The target was Stage 0 sporulation protein A homolog, from Bacillota: MAGEQLDVLIVDDQAGVRFLLEIVVKEAGHRVHTAQNGLEAIEFAQSKRPDLIFMDVRMPLIGGLEALGEIKATNSMVQIIIMTAYGSEKTVSEAMKKGAYCCIAKPFDVNEIKELLDKFVYWRSHLAETAAGGY

The starting binder was a nanobody, numbered sequentially along its chain: EVQLLESGGGLVQPGGSLRLSCAASGFIFSNLFMSWVRQAPGKGPEWVSGIDNNGSSTYYAASVKGRFTISRDNSKNTLYLQMNSLRAEDTAVYYCARGLPLLEDFWRDPRGQGTLVTVSS

A model of the two together, with the target as the first chain:
């Protein structure tokens, strides 16, 4: 099971959403961390370098799309999934332009979250096996 | 609108070299991990190489390690793949891709036409 455990950050200002996702991620066998807004997410990502972030769009202070841009600028390998209840084409387009892996709708399907977690375990393991330094 | 434009493919003999380019626009290129993915005729996509946003870390599939070199120029929004010691099994259409694509999801993100590399024995 070593190498199969992700560090997952959940960013949402709604405690119920954080709690549900925390349970789902933990039951899937991963380490879970939480943040309540985009500023906390940026600070966490800079210090801890999570593998995967689930991030809401509309939060106080710094929203999810701004945080997405800042986090990707400092860690281009982190995978960021934008969560939104109001997935307009404009919001989805901006998220993808800033480098989100995908957007998912709230309320989310627990099985969809588990499938995403499994996909990222595979790719993290694949990348570790093929890593090479330098040019 | 996200655009990726691959070029530099062609017909070469085994042992030859080619340099592929990918011109990117419509997104913040300098923030993103970038990859090369290839698809041989009748096969699914195969990840080839990746590079982080500032070029400090590079990654290669075992089948190409030591022969291919990925690089980027963020001032030109351009990704490169130097391919040396080419083999017949390297024959494929080569695509650049944003991020580290999960291959089952490869076609969900905007794609260029790719650039065909043919290595004939």
């Amino acid at each position: 099971m070593a190498g199969e455990q992700l560090d997952v950050l959940i960013v949402d200002d709604q405690a119920g959403v954080r709690f549900l996702l925390e349970i789902v991620v933990k039951e899937a066998g991963h380490r879970v961390h939480t943040a309540q807004n985009g500023l906390e997410a940026i600070e966490f990502a800079q210090s801890k370098r999570p593998d995967l972030i689930f991030m809401d769009v509309r939060m106080p202070l710094i929203g999810g799309l701004e945080a997405l841009g800042e986090i990707k600028a400092t860690n281009s390998m982190v995978q960021i999934i934008i969560m939104t209840a109001y997935g307009s084409e404009k919001t989805v387009s901006e998220a993808m332009k800033k480098g989100a892996y995908c957007c998912i709708a709230k309320p989310f399907d627990v099985n969809e979250i588990k499938e995403l977690l499994d996909k990222f375990v595979y790719w993290r393991s694949h990348l570790a096996e093929t890593a090479a330094g330098g040019y | 609108e996200v655009q990726l434009l691959e070029s530099g493919g062609g017909l070469v003999q085994p042992g030859g070299s080619l340099r592929l380019s990918c011109a990117a626009s419509g997104f913040i290129f300098s923030n993103l991990f970038m990859s090369w993915v290839r698809q041989a005729p009748g096969k699914g996509p195969e990840w080839v190489s990746g590079i982080d946003n500032n070029g400090s870390s590079t990654y290669y599939a075992a089948s190409v390690k030591g022969r291919f070199t990925i690089s980027r120029d963020n001032s030109k929004n351009t990704l490169y793949l130097q391919m040396n010691s080419l083999r017949a099994e390297d024959t494929a259409v080569y695509y650049c891709a944003r991020g580290l694509p999960l291959l089952e999801d490869f076609w969900r993100d905007p794609r260029g036409q790719g650039t065909l590399v043919t290595v004939s024995s």

All complexes described here were modelled, and the binding outcomes were predicted from them rather than measured.

## Candidate 1

The binder substitutions Asn53→Asp/Glu104→Asp were predicted to weaken binding, and the start remained the parent sequence. In CDR2, Asn53 had hydrogen-bonded to target Ser76 and the backbone of target Ala73, while Glu104 in CDR3 had rested against target Lys119. No reliable pose emerged, but aspartate lacks asparagine's hydrogen-bond donor, which may have mattered.

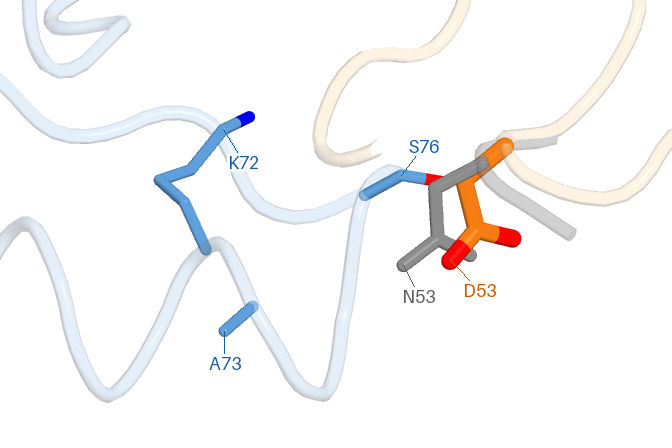
Asn53→Asp beside target Lys72, Ala73 and Ser76, with the old side chain gray, the new one orange and target residues blue. In every panel, a dashed line is a polar contact in that particular model; a bond that most other predictions lack is treated as absent in the text.

## Candidate 2

With Phe27→Thr/Asn53→Val, the nanobody was predicted to bind more weakly. Threonine removed the CDR1 ring that had lain against target Lys97, and valine removed the amide near target Ala73 and Ser76. The complex was too uncertain to show which loss counted.

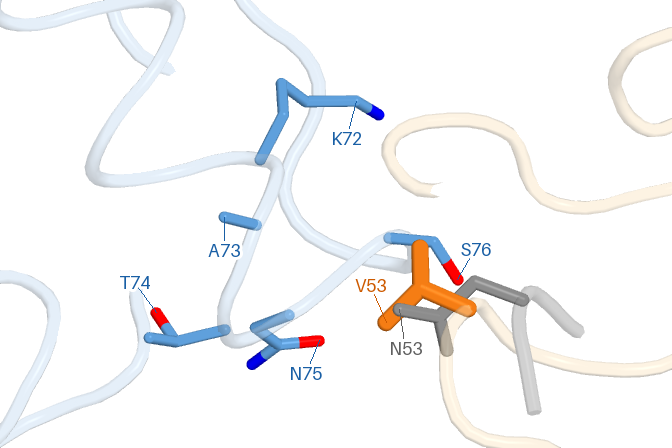
Asn53→Val with target residues Lys72 through Ser76.

## Candidate 3

Phe27→Val/Ser57→Glu was predicted to bind far more tightly and became the parent sequence. Val27 only grazed target Lys97, but binder Ile28 now nestled against that lysine and formed a backbone-to-backbone hydrogen bond with it. Removing the ring may have let CDR1 settle differently. Position 57 in CDR2 made no lasting contact before or after, although a contribution from its new charge could not be excluded.

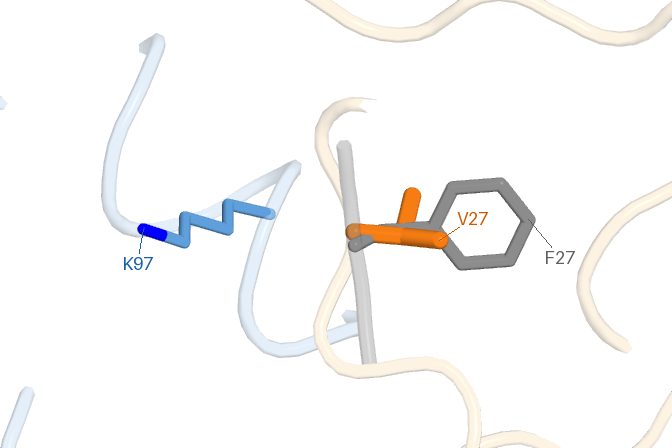
Phe27→Val next to target Lys97.

## Candidate 4

Arg98→Phe/Arg108→Gln, both in CDR3, gave much weaker predicted binding. Arg98 had leaned on target Met96 and hydrogen-bonded to the backbone of target Ala100, a bond that a phenyl ring cannot supply. Neither new residue kept a steady contact. Any relief from removing Arg108's positive charge near target Lys119 was apparently outweighed.

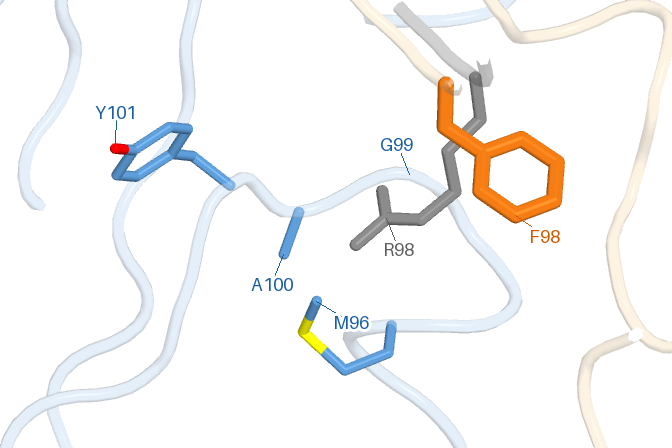
Arg98→Phe among target Met96, Gly99, Ala100 and Tyr101.

## Candidate 5

The Leu32→Ile/Arg98→Glu candidate was predicted to bind far more weakly and could not be placed with confidence. Leu32 in CDR1 had only skimmed the target, so the arginine seemed the likelier loss. Glutamate reverses its charge and, like phenylalanine, cannot donate a side-chain hydrogen bond to target Ala100.

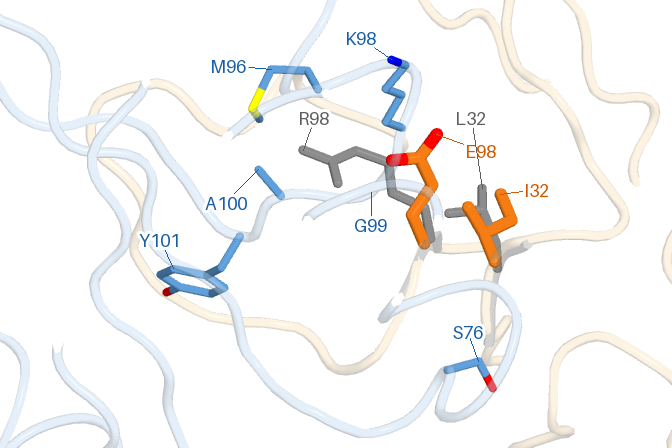
Leu32→Ile/Arg98→Glu laid onto the parent's pose, near target Ser76, Met96, Gly99 and Ala100.

## Candidate 6

For Val27→Phe/Leu100→Ile, the prediction was much weaker binding. In CDR3, Leu100 had touched target Met77, Trp123 and Leu127, with its backbone bonded to target Gln79. Isoleucine, which branches closer to the backbone, kept only the tryptophan contact. The restored Phe27 met target Lys97 while binder Ile28 lost its packing there, so either substitution could have hurt.

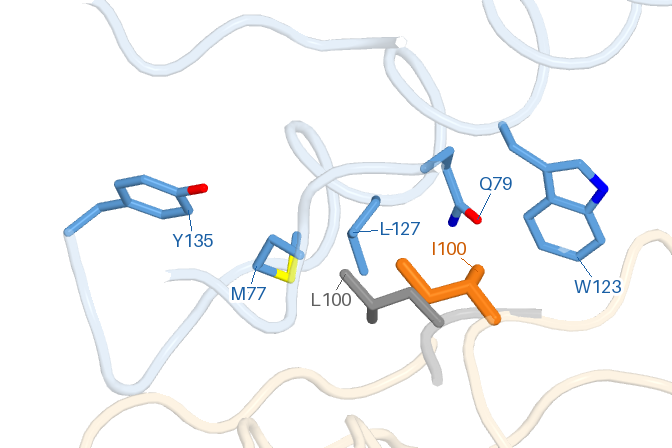
Leu100→Ile with target Met77, Gln79, Trp123 and Leu127.

## Candidate 7

Asn53→Asp/Thr58→Val was predicted to bind far more weakly, with no dependable pose. Thr58 in CDR2 had made no steady contact, so suspicion again fell on position 53. A carboxylate would probably sit poorly against the backbone carbonyl of target Ala73.

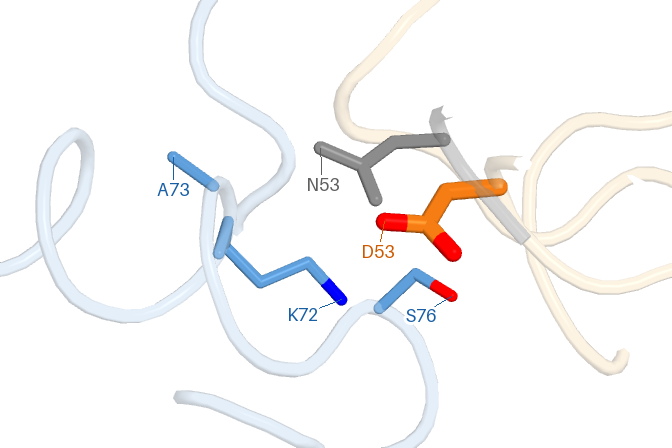
Asn53→Asp near target Lys72, Ala73 and Ser76.

## Candidate 8

Carrying Tyr59→Leu/Pro101→Phe, the binder was expected to bind much more weakly. Tyr59 in CDR2 had rested on target Met77, and the backbone of Pro101 in CDR3 had bonded to target Trp123. Lost aromatic surface or an altered loop shape was plausible, but the model was too uncertain to decide.

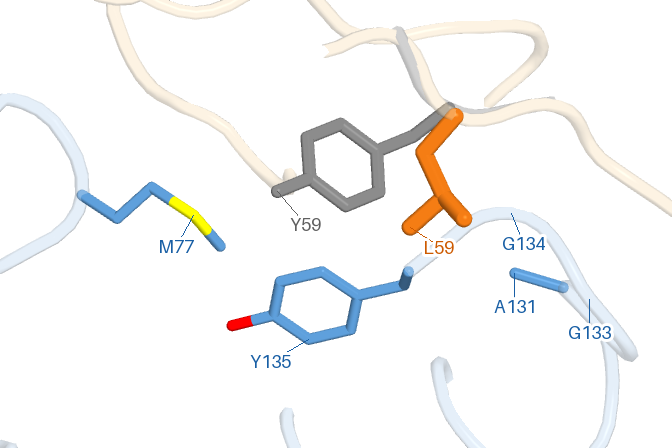
Tyr59→Leu superimposed on the parent's pose, near target Met77, Ala131 and Tyr135.

## Candidate 9

Asn53→Gln/Leu100→Pro was predicted to bind more weakly. In a shifted pose, the longer Gln53 amide bonded to target Thr74 and Ser76 but no longer to Ala73. Pro100 touched only target Trp123, and binder Asn31 lost contact with target Gly69 and Ala73. The new hydrogen bonds evidently did not make up for the losses.

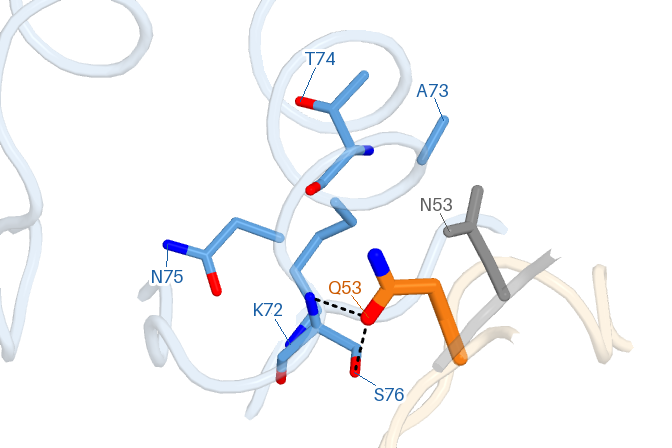
Asn53→Gln alongside target residues Lys72 through Ser76.

## Candidate 10

With Val27→Trp/Leu100→Pro, the nanobody was predicted to bind more tightly, and this became the parent sequence. The pose shifted, with Trp27 spanning target Met96 and Lys97 and Pro100 lying against target Tyr101 and Trp123. Binder Val2 gained contact with target Lys97, and binder Ile28 and Asn31 with target Lys98. Since candidate 9 had also carried Pro100, the difference probably lay in the broad indole ring, the retained Asn53, or both.

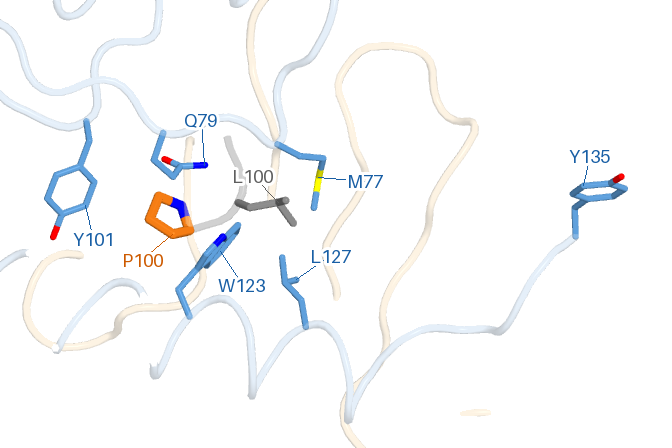
Leu100→Pro among target Met77, Tyr101, Trp123 and Leu127.

## Candidate 11

Pro101→Tyr/Glu104→Asp left predicted binding about the same, and the parent sequence was kept. Pro101 had sat against target Trp123 and His126, whereas tyrosine merely brushed the former. The shorter Asp104 lost the salt bridge to target Lys119. These thinner contacts did not explain the tolerance, but the result hinted that Asp53 had been the liability in candidate 1.

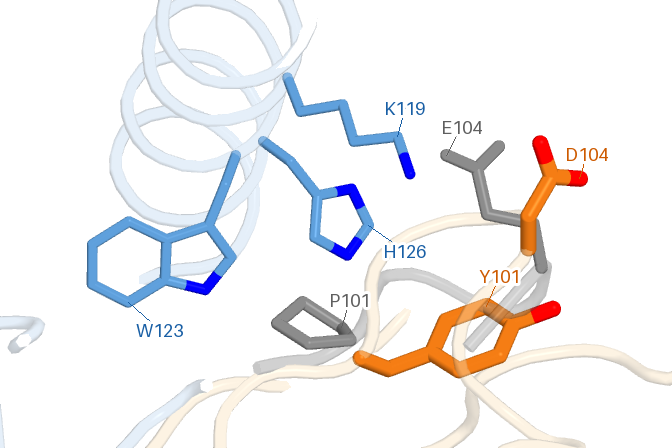
Pro101→Tyr/Glu104→Asp with target Lys119, Trp123 and His126.

## Candidate 12

The Phe33→Gln/Pro100→Leu candidate was predicted to bind far more weakly. Phe33 in CDR1 had covered target Met77 and Leu127, while glutamine instead hydrogen-bonded to target Ser76 and Gln79. Leu100 reached those two nonpolar residues but left target Tyr101, and binder Asp105 lost its salt bridge to target Lys119. Polar bonds may have been a poor trade for aromatic packing, though neither substitution was isolated.

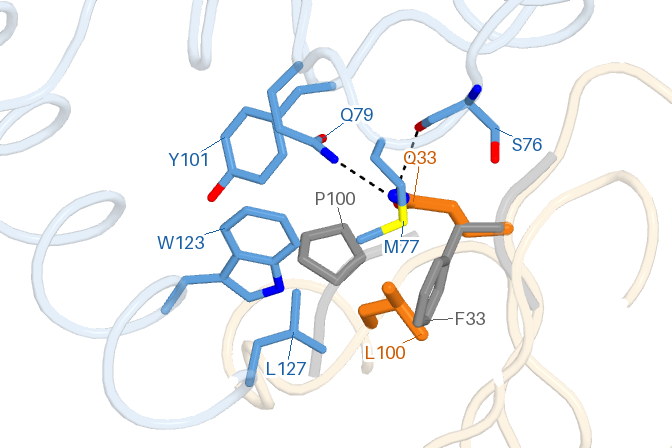
Phe33→Gln/Pro100→Leu with target Ser76, Met77, Gln79, Tyr101, Trp123 and Leu127.

## Candidate 13

After Ile28→Trp/Pro101→Ser, predicted binding was much weaker, and no trustworthy complex resulted. Ile28 had fitted against target Lys97 and Lys98, where tryptophan may have been too bulky. Position 101 had tolerated tyrosine, but the small, polar serine might have offered target Trp123 too little surface.

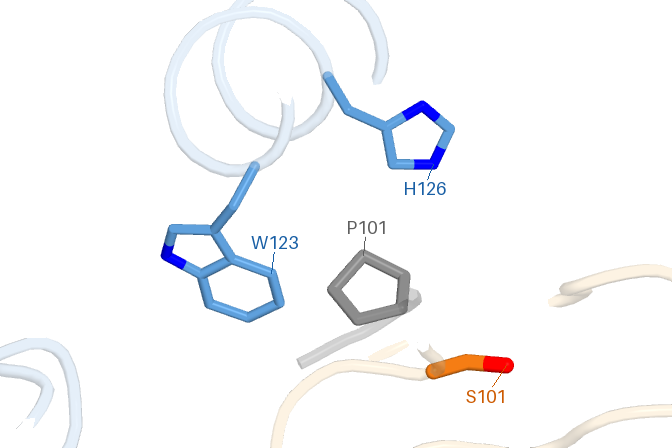
Pro101→Ser overlaid on the parent's pose, beside target Trp123 and His126.

## Candidate 14

Trp27→Gln/Glu104→Ala was predicted to bind far more weakly, with its placement unresolved. It removed both the ring over target Met96 and Lys97 and the charge paired with target Lys119. Candidate 11 had lost that salt bridge without evident cost, which pointed toward the tryptophan, although aspartate had at least kept the charge.

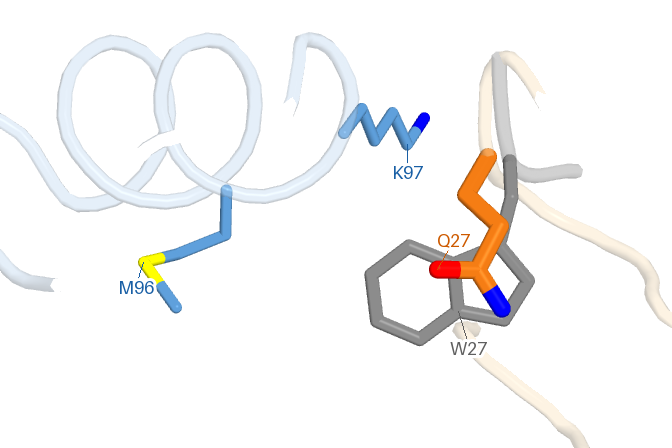
Trp27→Gln beside target Met96 and Lys97.

## Candidate 15

Phe33→Leu/Asn53→Val also led to much weaker predicted binding and no credible pose. Asn53 had been bonding to target Ser76 and the backbones of target Lys72 and Ala73, a network that valine's side chain cannot support. Leucine stayed nonpolar but may have covered target Met77 and Leu127 less well than the ring had.

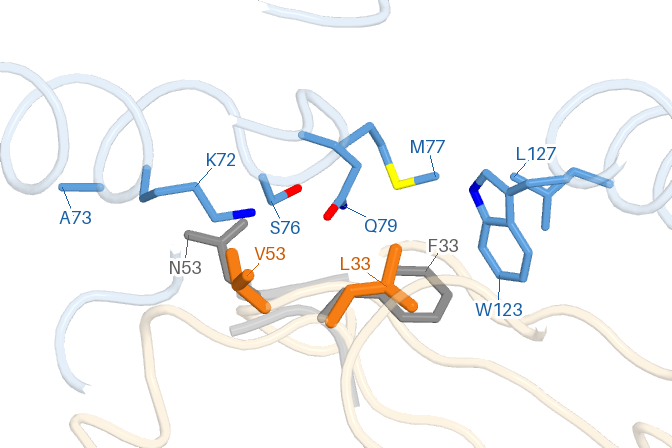
Phe33→Leu/Asn53→Val near target Lys72, Ala73, Ser76, Met77 and Leu127.

## Candidate 16

With Trp27→Phe/Ile28→Thr, the binder was predicted to bind far more weakly. Phe27 kept target Lys97 but no longer reached target Met96. Thr28 only grazed the lysine and lost the backbone bond to it, while binder Asn31 and Arg98 lost their bonds to target Lys98 and Ala100, respectively. Shrinking the two side chains seemed to unsettle the contacts around them.

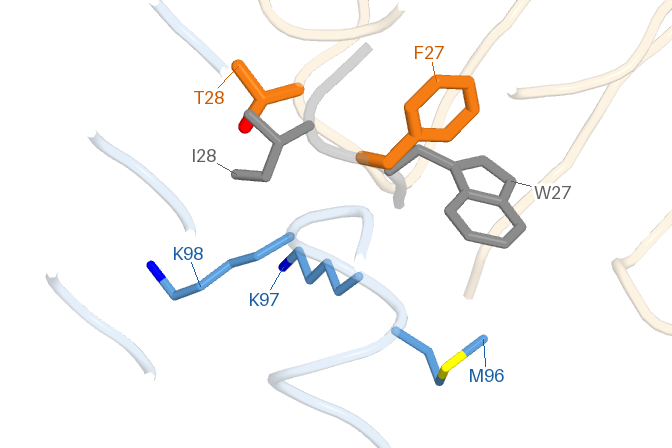
Trp27→Phe/Ile28→Thr with target Met96, Lys97 and Lys98.

## What the predictions favored

The best design was candidate 10, which carried Phe27→Trp/Ser57→Glu/Leu100→Pro and was predicted to bind far more tightly than the start, with a confidently modelled interface.

Its sequence was: EVQLLESGGGLVQPGGSLRLSCAASGWIFSNLFMSWVRQAPGKGPEWVSGIDNNGSETYYAASVKGRFTISRDNSKNTLYLQMNSLRAEDTAVYYCARGPPLLEDFWRDPRGQGTLVTVSS

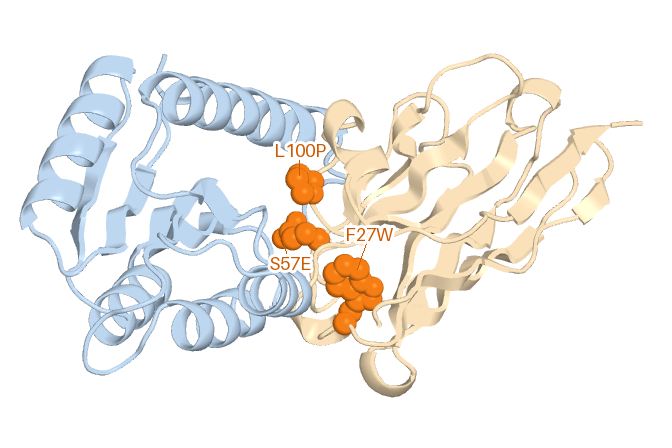
The final complex, with the target pale blue, the binder pale orange and the substituted side chains Trp27, Glu57 and Pro100 as orange spheres.

Because substitutions always came in pairs, preferences at single positions remained inferences. Along target Met96 to Lys98, the predictions favored a broad tryptophan at binder position 27 beside isoleucine at 28. They also favored nonpolar surface elsewhere, with binder Phe33 and Tyr59 over target Met77 and Leu127, and binder Pro100 and Leu102 against target Tyr101 and Trp123.

The favored polar groups were the short amide of binder Asn53 at target Lys72, Ala73 and Ser76, and the long donor side chain of binder Arg98 at the backbone of target Ala100. Acidic Glu104 and Asp105 paired with target Lys119, although Asp104 together with Tyr101 was tolerated. The predictions disfavored candidates that replaced Asn53 or Arg98, removed the rings at 33 or 59, or disturbed the Trp27 and Ile28 pair.